# A helical minibinder against Vibrio MutT

A loop tyrosine, met by several binder side chains, marked one end of the site on the target, the MutT protein from Vibrio. From there the site ran across a sheet to an arginine-bearing helix. All structures and effects on binding described here were computed, not measured.

Target sequence: MKHLSMAVVRKNGKVLVKQRYNQAKDRVFEFPGGAVKEYESATDAAARELFDETKIERVKHSATFSAVNDLGGRTYYAIFNADDQHEAHIEDVEQQHIFQWLTPNEIPLEAFYQADVDFIKRHLLQE

Starting binder: MERIIEELEELKEFLEEVLDRIEEARDQATSPQDVEGFDSMLAATQAAADSVMRAIRAIVEASQ

The predicted pose of the binder on its target:
Amino acid sequence: MKHLSMAVVRKNGKVLVKQRYNQAKDRVFEFPGGAVKEYESATDAAARELFDETKIERVKHSATFSAVNDLGGRTYYAIFNADDQHEAHIEDVEQQHIFQWLTPNEIPLEAFYQADVDFIKRHLLQE
Amino acid sequence: MERIIEELEELKEFLEEVLDRIEEARDQATSPQDVEGFDSMLAATQAAADSVMRAIRAIVEASQ
Repeated sequence: MKHLSMAVVRKNGKVLVKQRYNQAKDRVFEFPGGAVKEYESATDAAARELFDETKIERVKHSATFSAVNDLGGRTYYAIFNADDQHEAHIEDVEQQHIFQWLTPNEIPLEAFYQADVDFIKRHLLQE
Repeated sequence: MERIIEELEELKEFLEEVLDRIEEARDQATSPQDVEGFDSMLAATQAAADSVMRAIRAIVEASQ
């Protein structure tokens, strides 16, 4: 059983996404995130992973949603609100891991994992 | 102290069962207002589950 938690950070009408390339050289987009640790809340796990990957901290939590995943657990999506002083640092330019702020309509849904697409459609594409 | 932790873990599991039931009701909803209401219930129930996990962690850390 594996629980995953993703940080969905909103700033000025945009959402933070990570762009990388997989081994087949396809462009992939994902939210910052990772596994939930023992005795760790899902929302705290998302905040921890966000800091580890971007150094963003002290954002305001809004809500956390989840869905059953293919690993026997749940994938959580913790939504945070950020302001202009929050910036993501590009950590690994050689591996082409790039953080971007995109409006929900700019998100390339074809390049996201399908489970994340369901979250994006339900909670971010509410125009 | 183990007993309190076990009871809190059971509460967390029950809250997860409630999430499943709310999700099922949302999936059957036909109006946008009902869907929005179920999403509000999901967010609130998840906040309760988060609080239970934080309580467990505090007890575990205090027992060291």

On the binder's second helix, M53, I56, R57 and V60 gathered around target Y39. Binder D50 hydrogen-bonded to target T43, binder R54 paired with target D44, and binder A43 and Q46 lay on the sheet. On the first helix, binder D20 and E23 formed salt bridges with target R74.

Each round made swaps in the parent, the best design so far. Below, residues belong to the binder unless marked as the target's.

## The sheet and the neighbouring helices

In round 1, D to Q at position 27 and A to W at position 43 were predicted to diminish binding sharply. D27 had grazed target R122, while A43 had rested against target F65. No reliable complex emerged, perhaps because tryptophan could not fit where a methyl group had sat.

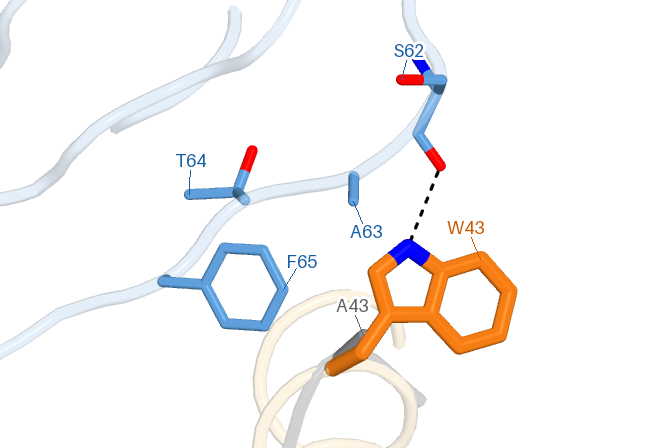
A to W at position 43 near target T64 and F65, with the old side chain gray, the new one orange and target residues blue. Only one of the repeated predictions is pictured each time, with dashes for its possible hydrogen bonds; some don't hold up in repeat predictions, and the text doesn't count them.

Round 2 combined Q to E at position 46 with R to A at position 54, and predicted binding fell steeply. Q46 had lain against target T64 and Y76, and R54 had bridged to target D44. Adding charge at a packed position while removing a salt bridge may explain why the variant could not be placed with confidence.

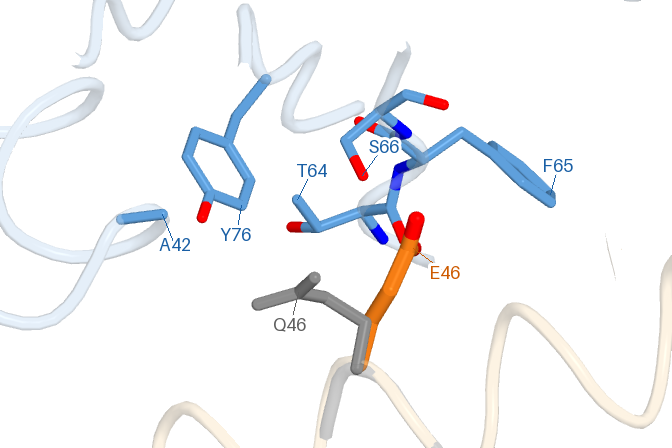
Q to E at position 46, overlaid on the parent's pose, with target T64, S66 and Y76.

Swapping E to D at position 9 and D to P at position 39 in round 3 greatly diminished predicted binding. E9 had only brushed target Y39, as D39 had target F65, R122 and H123. The pose became uncertain, possibly because proline, which lacks a backbone amide hydrogen, disturbed the second helix.

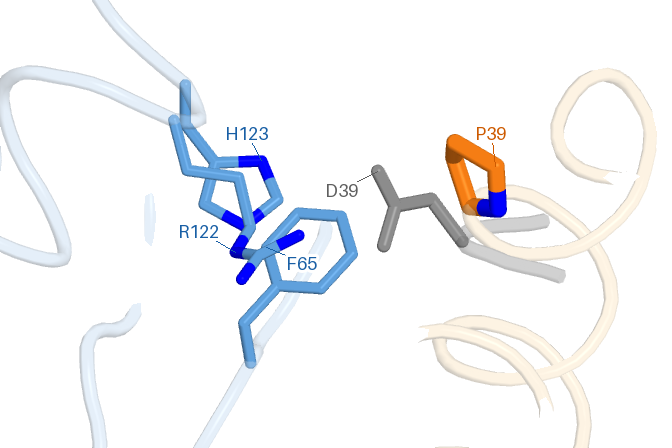
D to P at position 39, overlaid on the parent's pose, with target F65, R122 and H123.

Round 4, D to Y at position 39 and D to P at position 50, was predicted to diminish binding severely. D50 had sat against target S41 and hydrogen-bonded to target T43. Proline cannot replace that side-chain bond and tends to bend helices, a plausible reason that no dependable pose was found.

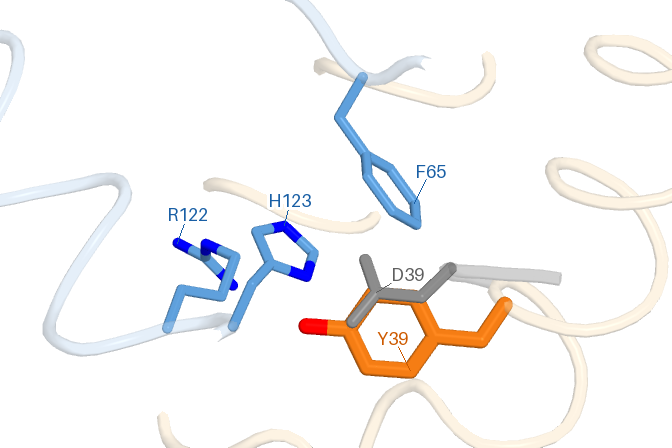
D to Y at position 39, overlaid on the parent's pose, with target F65, R122 and H123.

Round 5 made three swaps, L to I at position 19, D to N at position 50 and R to I at position 57, which strongly diminished modelled binding. L19 had skimmed target S66 and R74, and R57 had lain on target Y39. Asparagine also removed the charge beside target T43, but without a trustworthy complex the cause stayed open.

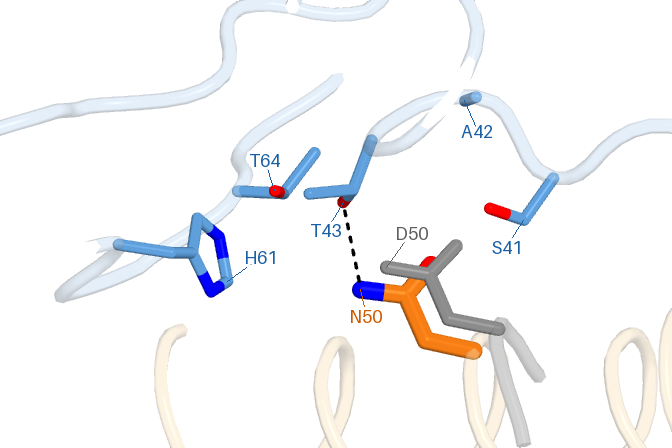
D to N at position 50, with target S41, A42 and T43.

## The target's arginines

In round 6, R to Y at position 26, S to A at position 40 and A to E at position 44 left predicted binding about the same, so the parent stayed. Y26 kept the packing on target R122 without R26's like charge, and positions 40 and 44 made no lasting contact. E23 moved its salt bridge from target R74 to target R122, E16 met target R74, and Q46 hydrogen-bonded to target S66, all without net benefit.

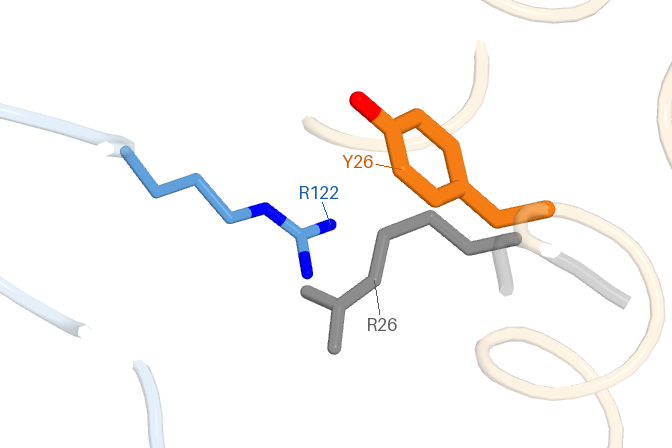
R to Y at position 26, with target R122.

Round 7, E to L at position 16 and R to A at position 21, was predicted to boost binding, and the variant became the parent. E16 had grazed target Y76, whereas L16 also brushed target R74, against which L19 now packed. Position 21 stayed off the interface. Nonpolar neighbours may suit that arginine's aliphatic stem, though neither swap was tested alone.

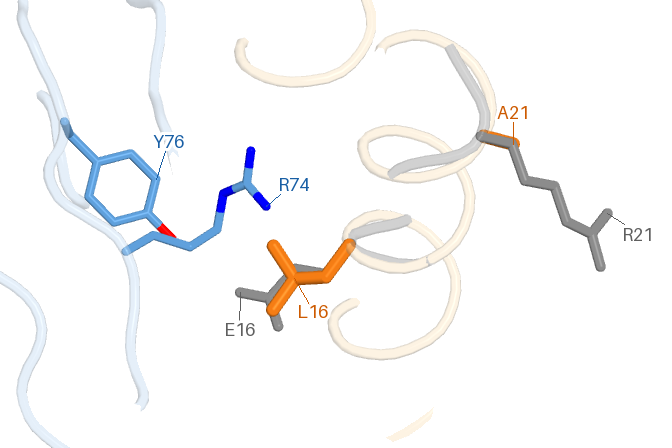
E to L at position 16 and R to A at position 21, with target R74 and Y76.

In round 8, R to Y at position 26 and L to S at position 42 sharply diminished predicted binding. Y26 leaned on target R122 as R26 had, and S42, like L42, scarcely reached target T64 and F65. These contacts did not explain the loss.

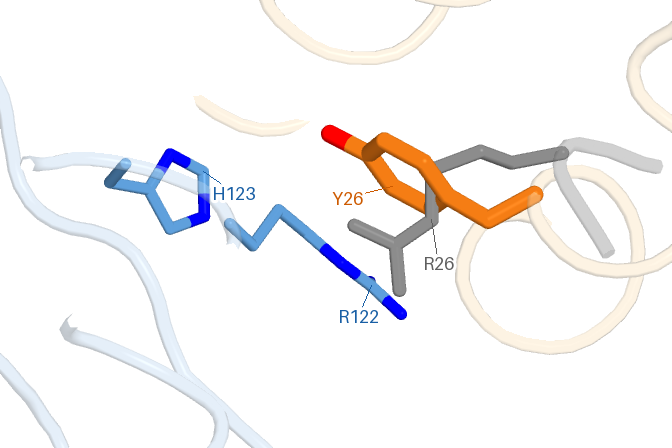
R to Y at position 26, with target R122 and H123.

Round 9 combined K to H at position 12 with R to Y at position 26 and L to S at position 42, and was predicted to boost binding. All three were carried forward. Positions 26 and 42 behaved as in round 8, and D39 gained a salt bridge with target R122. Only H12 separated the two variants, yet neither it nor K12 held a target contact, so its effect was presumably indirect.

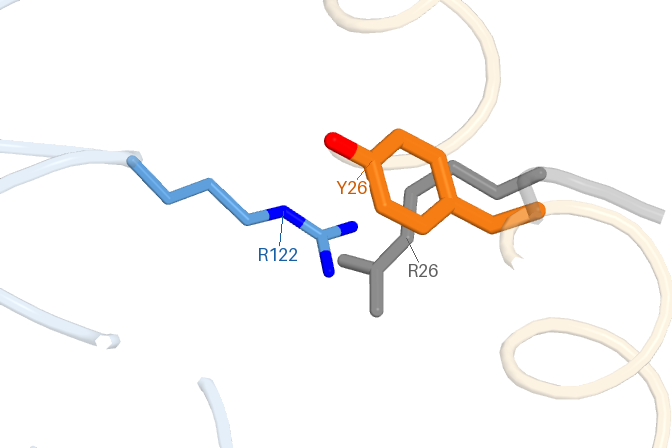
R to Y at position 26, with target R122.

## The tyrosine loop and the interface margins

Round 10, R to Y at position 54 and R to E at position 57, was predicted to diminish binding greatly. Neither new residue engaged the target, so the salt bridge to target D44 and position 57's packing on target Y39 vanished. D39 also lost target R122. Arginine probably suited this acidic stretch through both charge and reach.

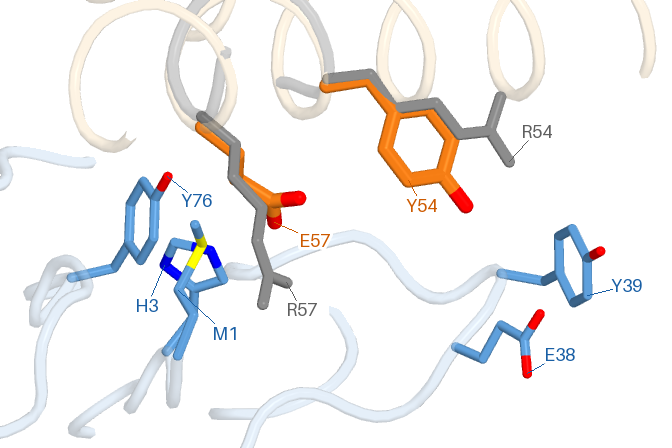
R to Y at position 54 and R to E at position 57, with the parent overlaid on the new pose near target E38 and Y39.

In round 11, L to F at position 16, R to P at position 57 and V to A at position 60 severely diminished modelled binding. F16 extended L16's packing on target R74 to target H3 and Y76, while E9 hydrogen-bonded to target Y39 and E23 to the backbone of target V68. However, P57 hardly reached target Y39, A60 lost it, and D39's salt bridge broke. Those losses, with proline in a helix, likely outweighed the gains.

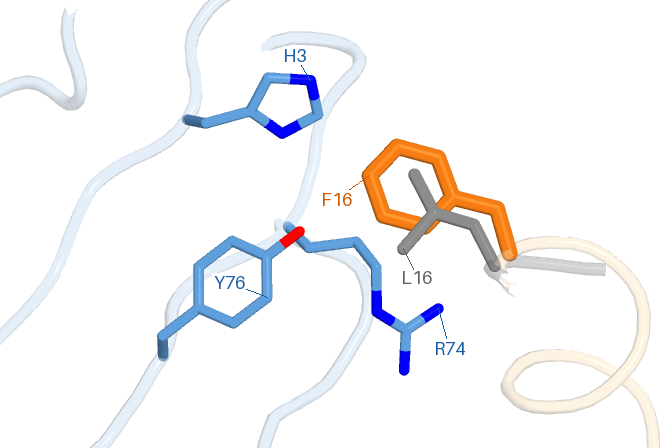
L to F at position 16, with target H3, R74 and Y76.

Swapping F to Y at position 38 and A to E at position 44 in round 12 made no appreciable difference to predicted binding. Neither position touched the target consistently before or after, and the parent was retained.

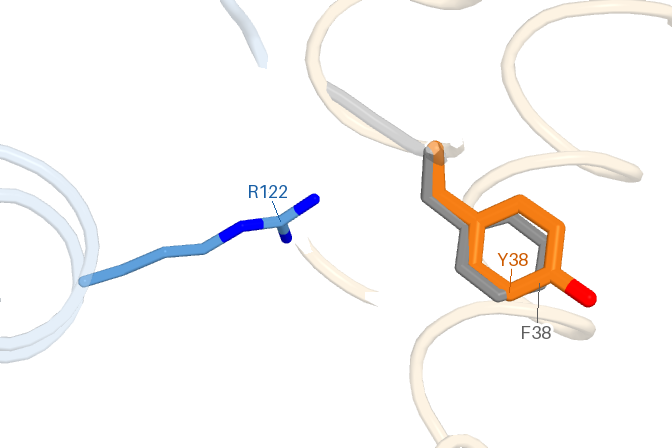
F to Y at position 38, with target R122.

In round 13, L to I at position 16 and V to E at position 35 were predicted to boost binding, giving a new parent. I16 lay against target R74 as L16 had, and position 35 remained without a stable partner. The contacts left the gain unexplained.

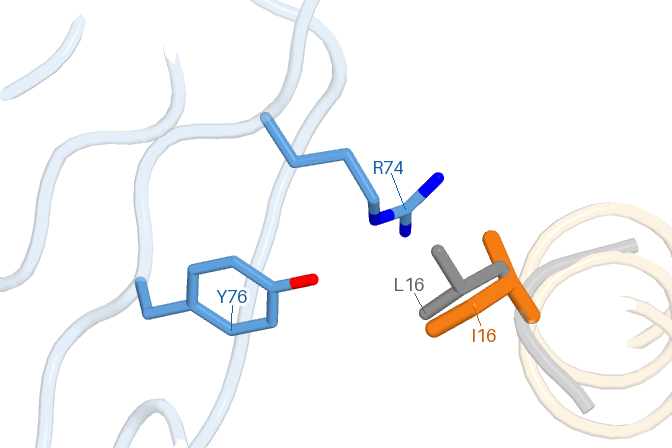
L to I at position 16, with target R74 and Y76.

## From the helix after the loop across to the arginines

Round 14, E to K at position 9, Y to W at position 26 and D to T at position 50, strongly diminished predicted binding. E9 had grazed target Y39, Y26 had covered target R122, and D50 had bonded to target T43. No credible pose resulted. Short, branched threonine may have replaced aspartate poorly, but its share was unknown.

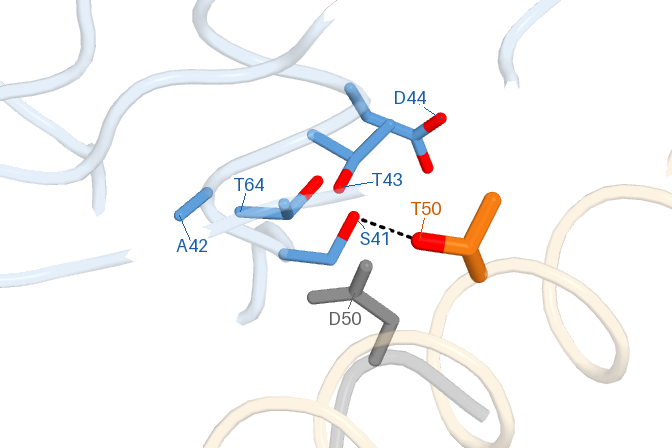
D to T at position 50, with target S41, T43 and D44.

In round 15, Q to N at position 46, D to E at position 50 and M to T at position 53 were predicted to diminish binding. E50 kept D50's contacts and added a hydrogen bond to the backbone of target T43. N46, however, lost target Y76, and T53 lost target S41, suggesting that length mattered at these two positions.

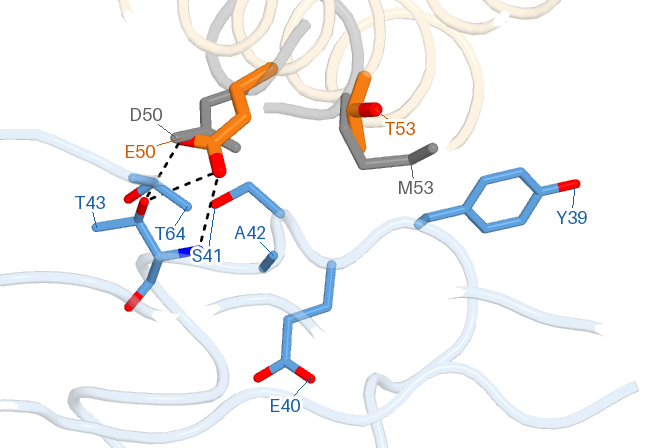
D to E at position 50 and M to T at position 53, with target Y39, E40, S41 and T43.

Round 16 paired Y to E at position 26 with M to A at position 53, and predicted binding dropped steeply. E26 formed a salt bridge with target R122, while E23 left that residue for target R74 and the backbone of target V68, and I16 lost target R74. A53 kept target S41 but lost target Y39 and E40. The new charge pair apparently could not offset the lost packing.

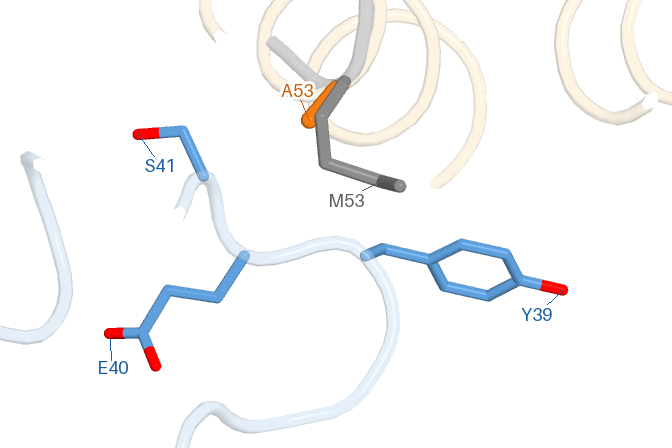
M to A at position 53, with target Y39, E40 and S41.

In round 17, E to D at position 9 and E to R at position 23 diminished modelled binding. D9 gave up a faint contact with target Y39. E23 had paired with target R122, whereas R23 paired with target D118 and brought a positive charge close to target R122, probably an unfavorable trade.

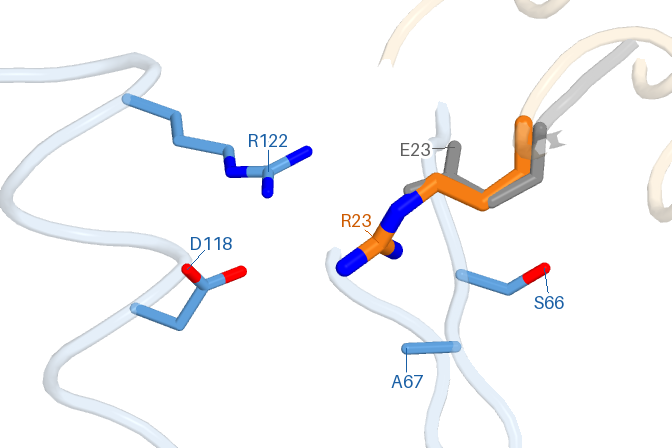
E to R at position 23, with target D118 and R122.

Round 18, D to N at position 20 and A to I at position 43, was predicted to diminish binding sharply. Position 20 exchanged its salt bridge with target R74 for packing on target Y39, and position 43 moved from target F65 to target R74. The binder appeared to have shifted wholesale, perhaps through lost charge, added bulk or both.

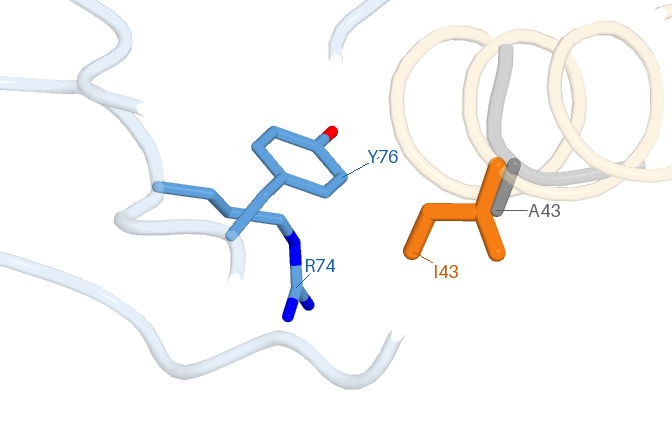
A to I at position 43, with the parent overlaid on the new pose near target R74 and Y76.

In round 19, L to E at position 19, D to L at position 50 and M to T at position 53 greatly diminished predicted binding. L19 had brushed target S66 and R74, and M53 had spanned target Y39 to S41. Leucine could not supply D50's hydrogen bond to target T43, one possible reason the complex could not be modelled reliably.

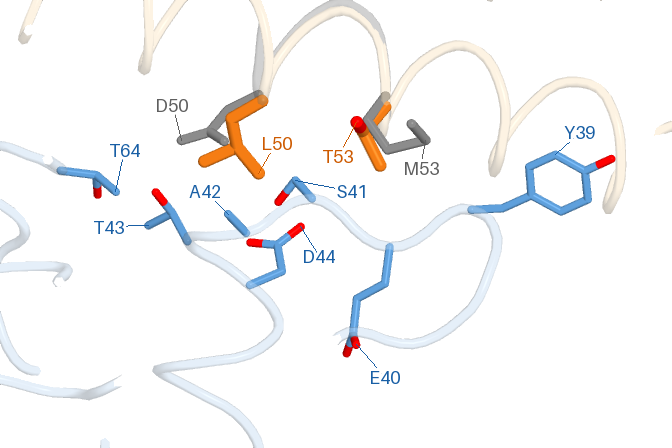
D to L at position 50 and M to T at position 53, overlaid on the parent's pose, with target Y39, S41 and T43.

## The whole interface

The best design came from round 13 and was predicted to bind far better than the start, with a confidently modelled interface. It carried H12, I16, A21, Y26, E35 and S42.

Final binder: MERIIEELEELHEFLIEVLDAIEEAYDQATSPQDEEGFDSMSAATQAAADSVMRAIRAIVEASQ

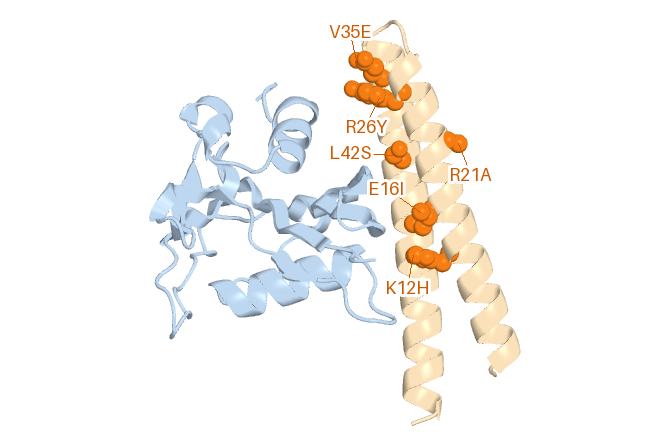
The final complex, with the target pale blue, the binder pale orange and side chains that differ from the start as orange spheres.

The predictions favored a binder that surrounded target Y39 with M53, I56, R57 and V60, offered target T43 a hydrogen-bonding acid at position 50, and met target D44 with R54. Over the sheet, they favored small A43 against target F65 and Q46, long enough to reach target T64 and Y76. Each target arginine was best served by acidic partners plus a packing side chain: D20 and I16 for target R74, and E23, D39 and Y26 for target R122.

Because swaps came in groups, the features to avoid remained inferences. The predictions went against variants with proline in the second helix, bulk at position 43, shorter side chains around target Y39, a positive charge at position 23, or loss of the charge at positions 20, 50 or 54.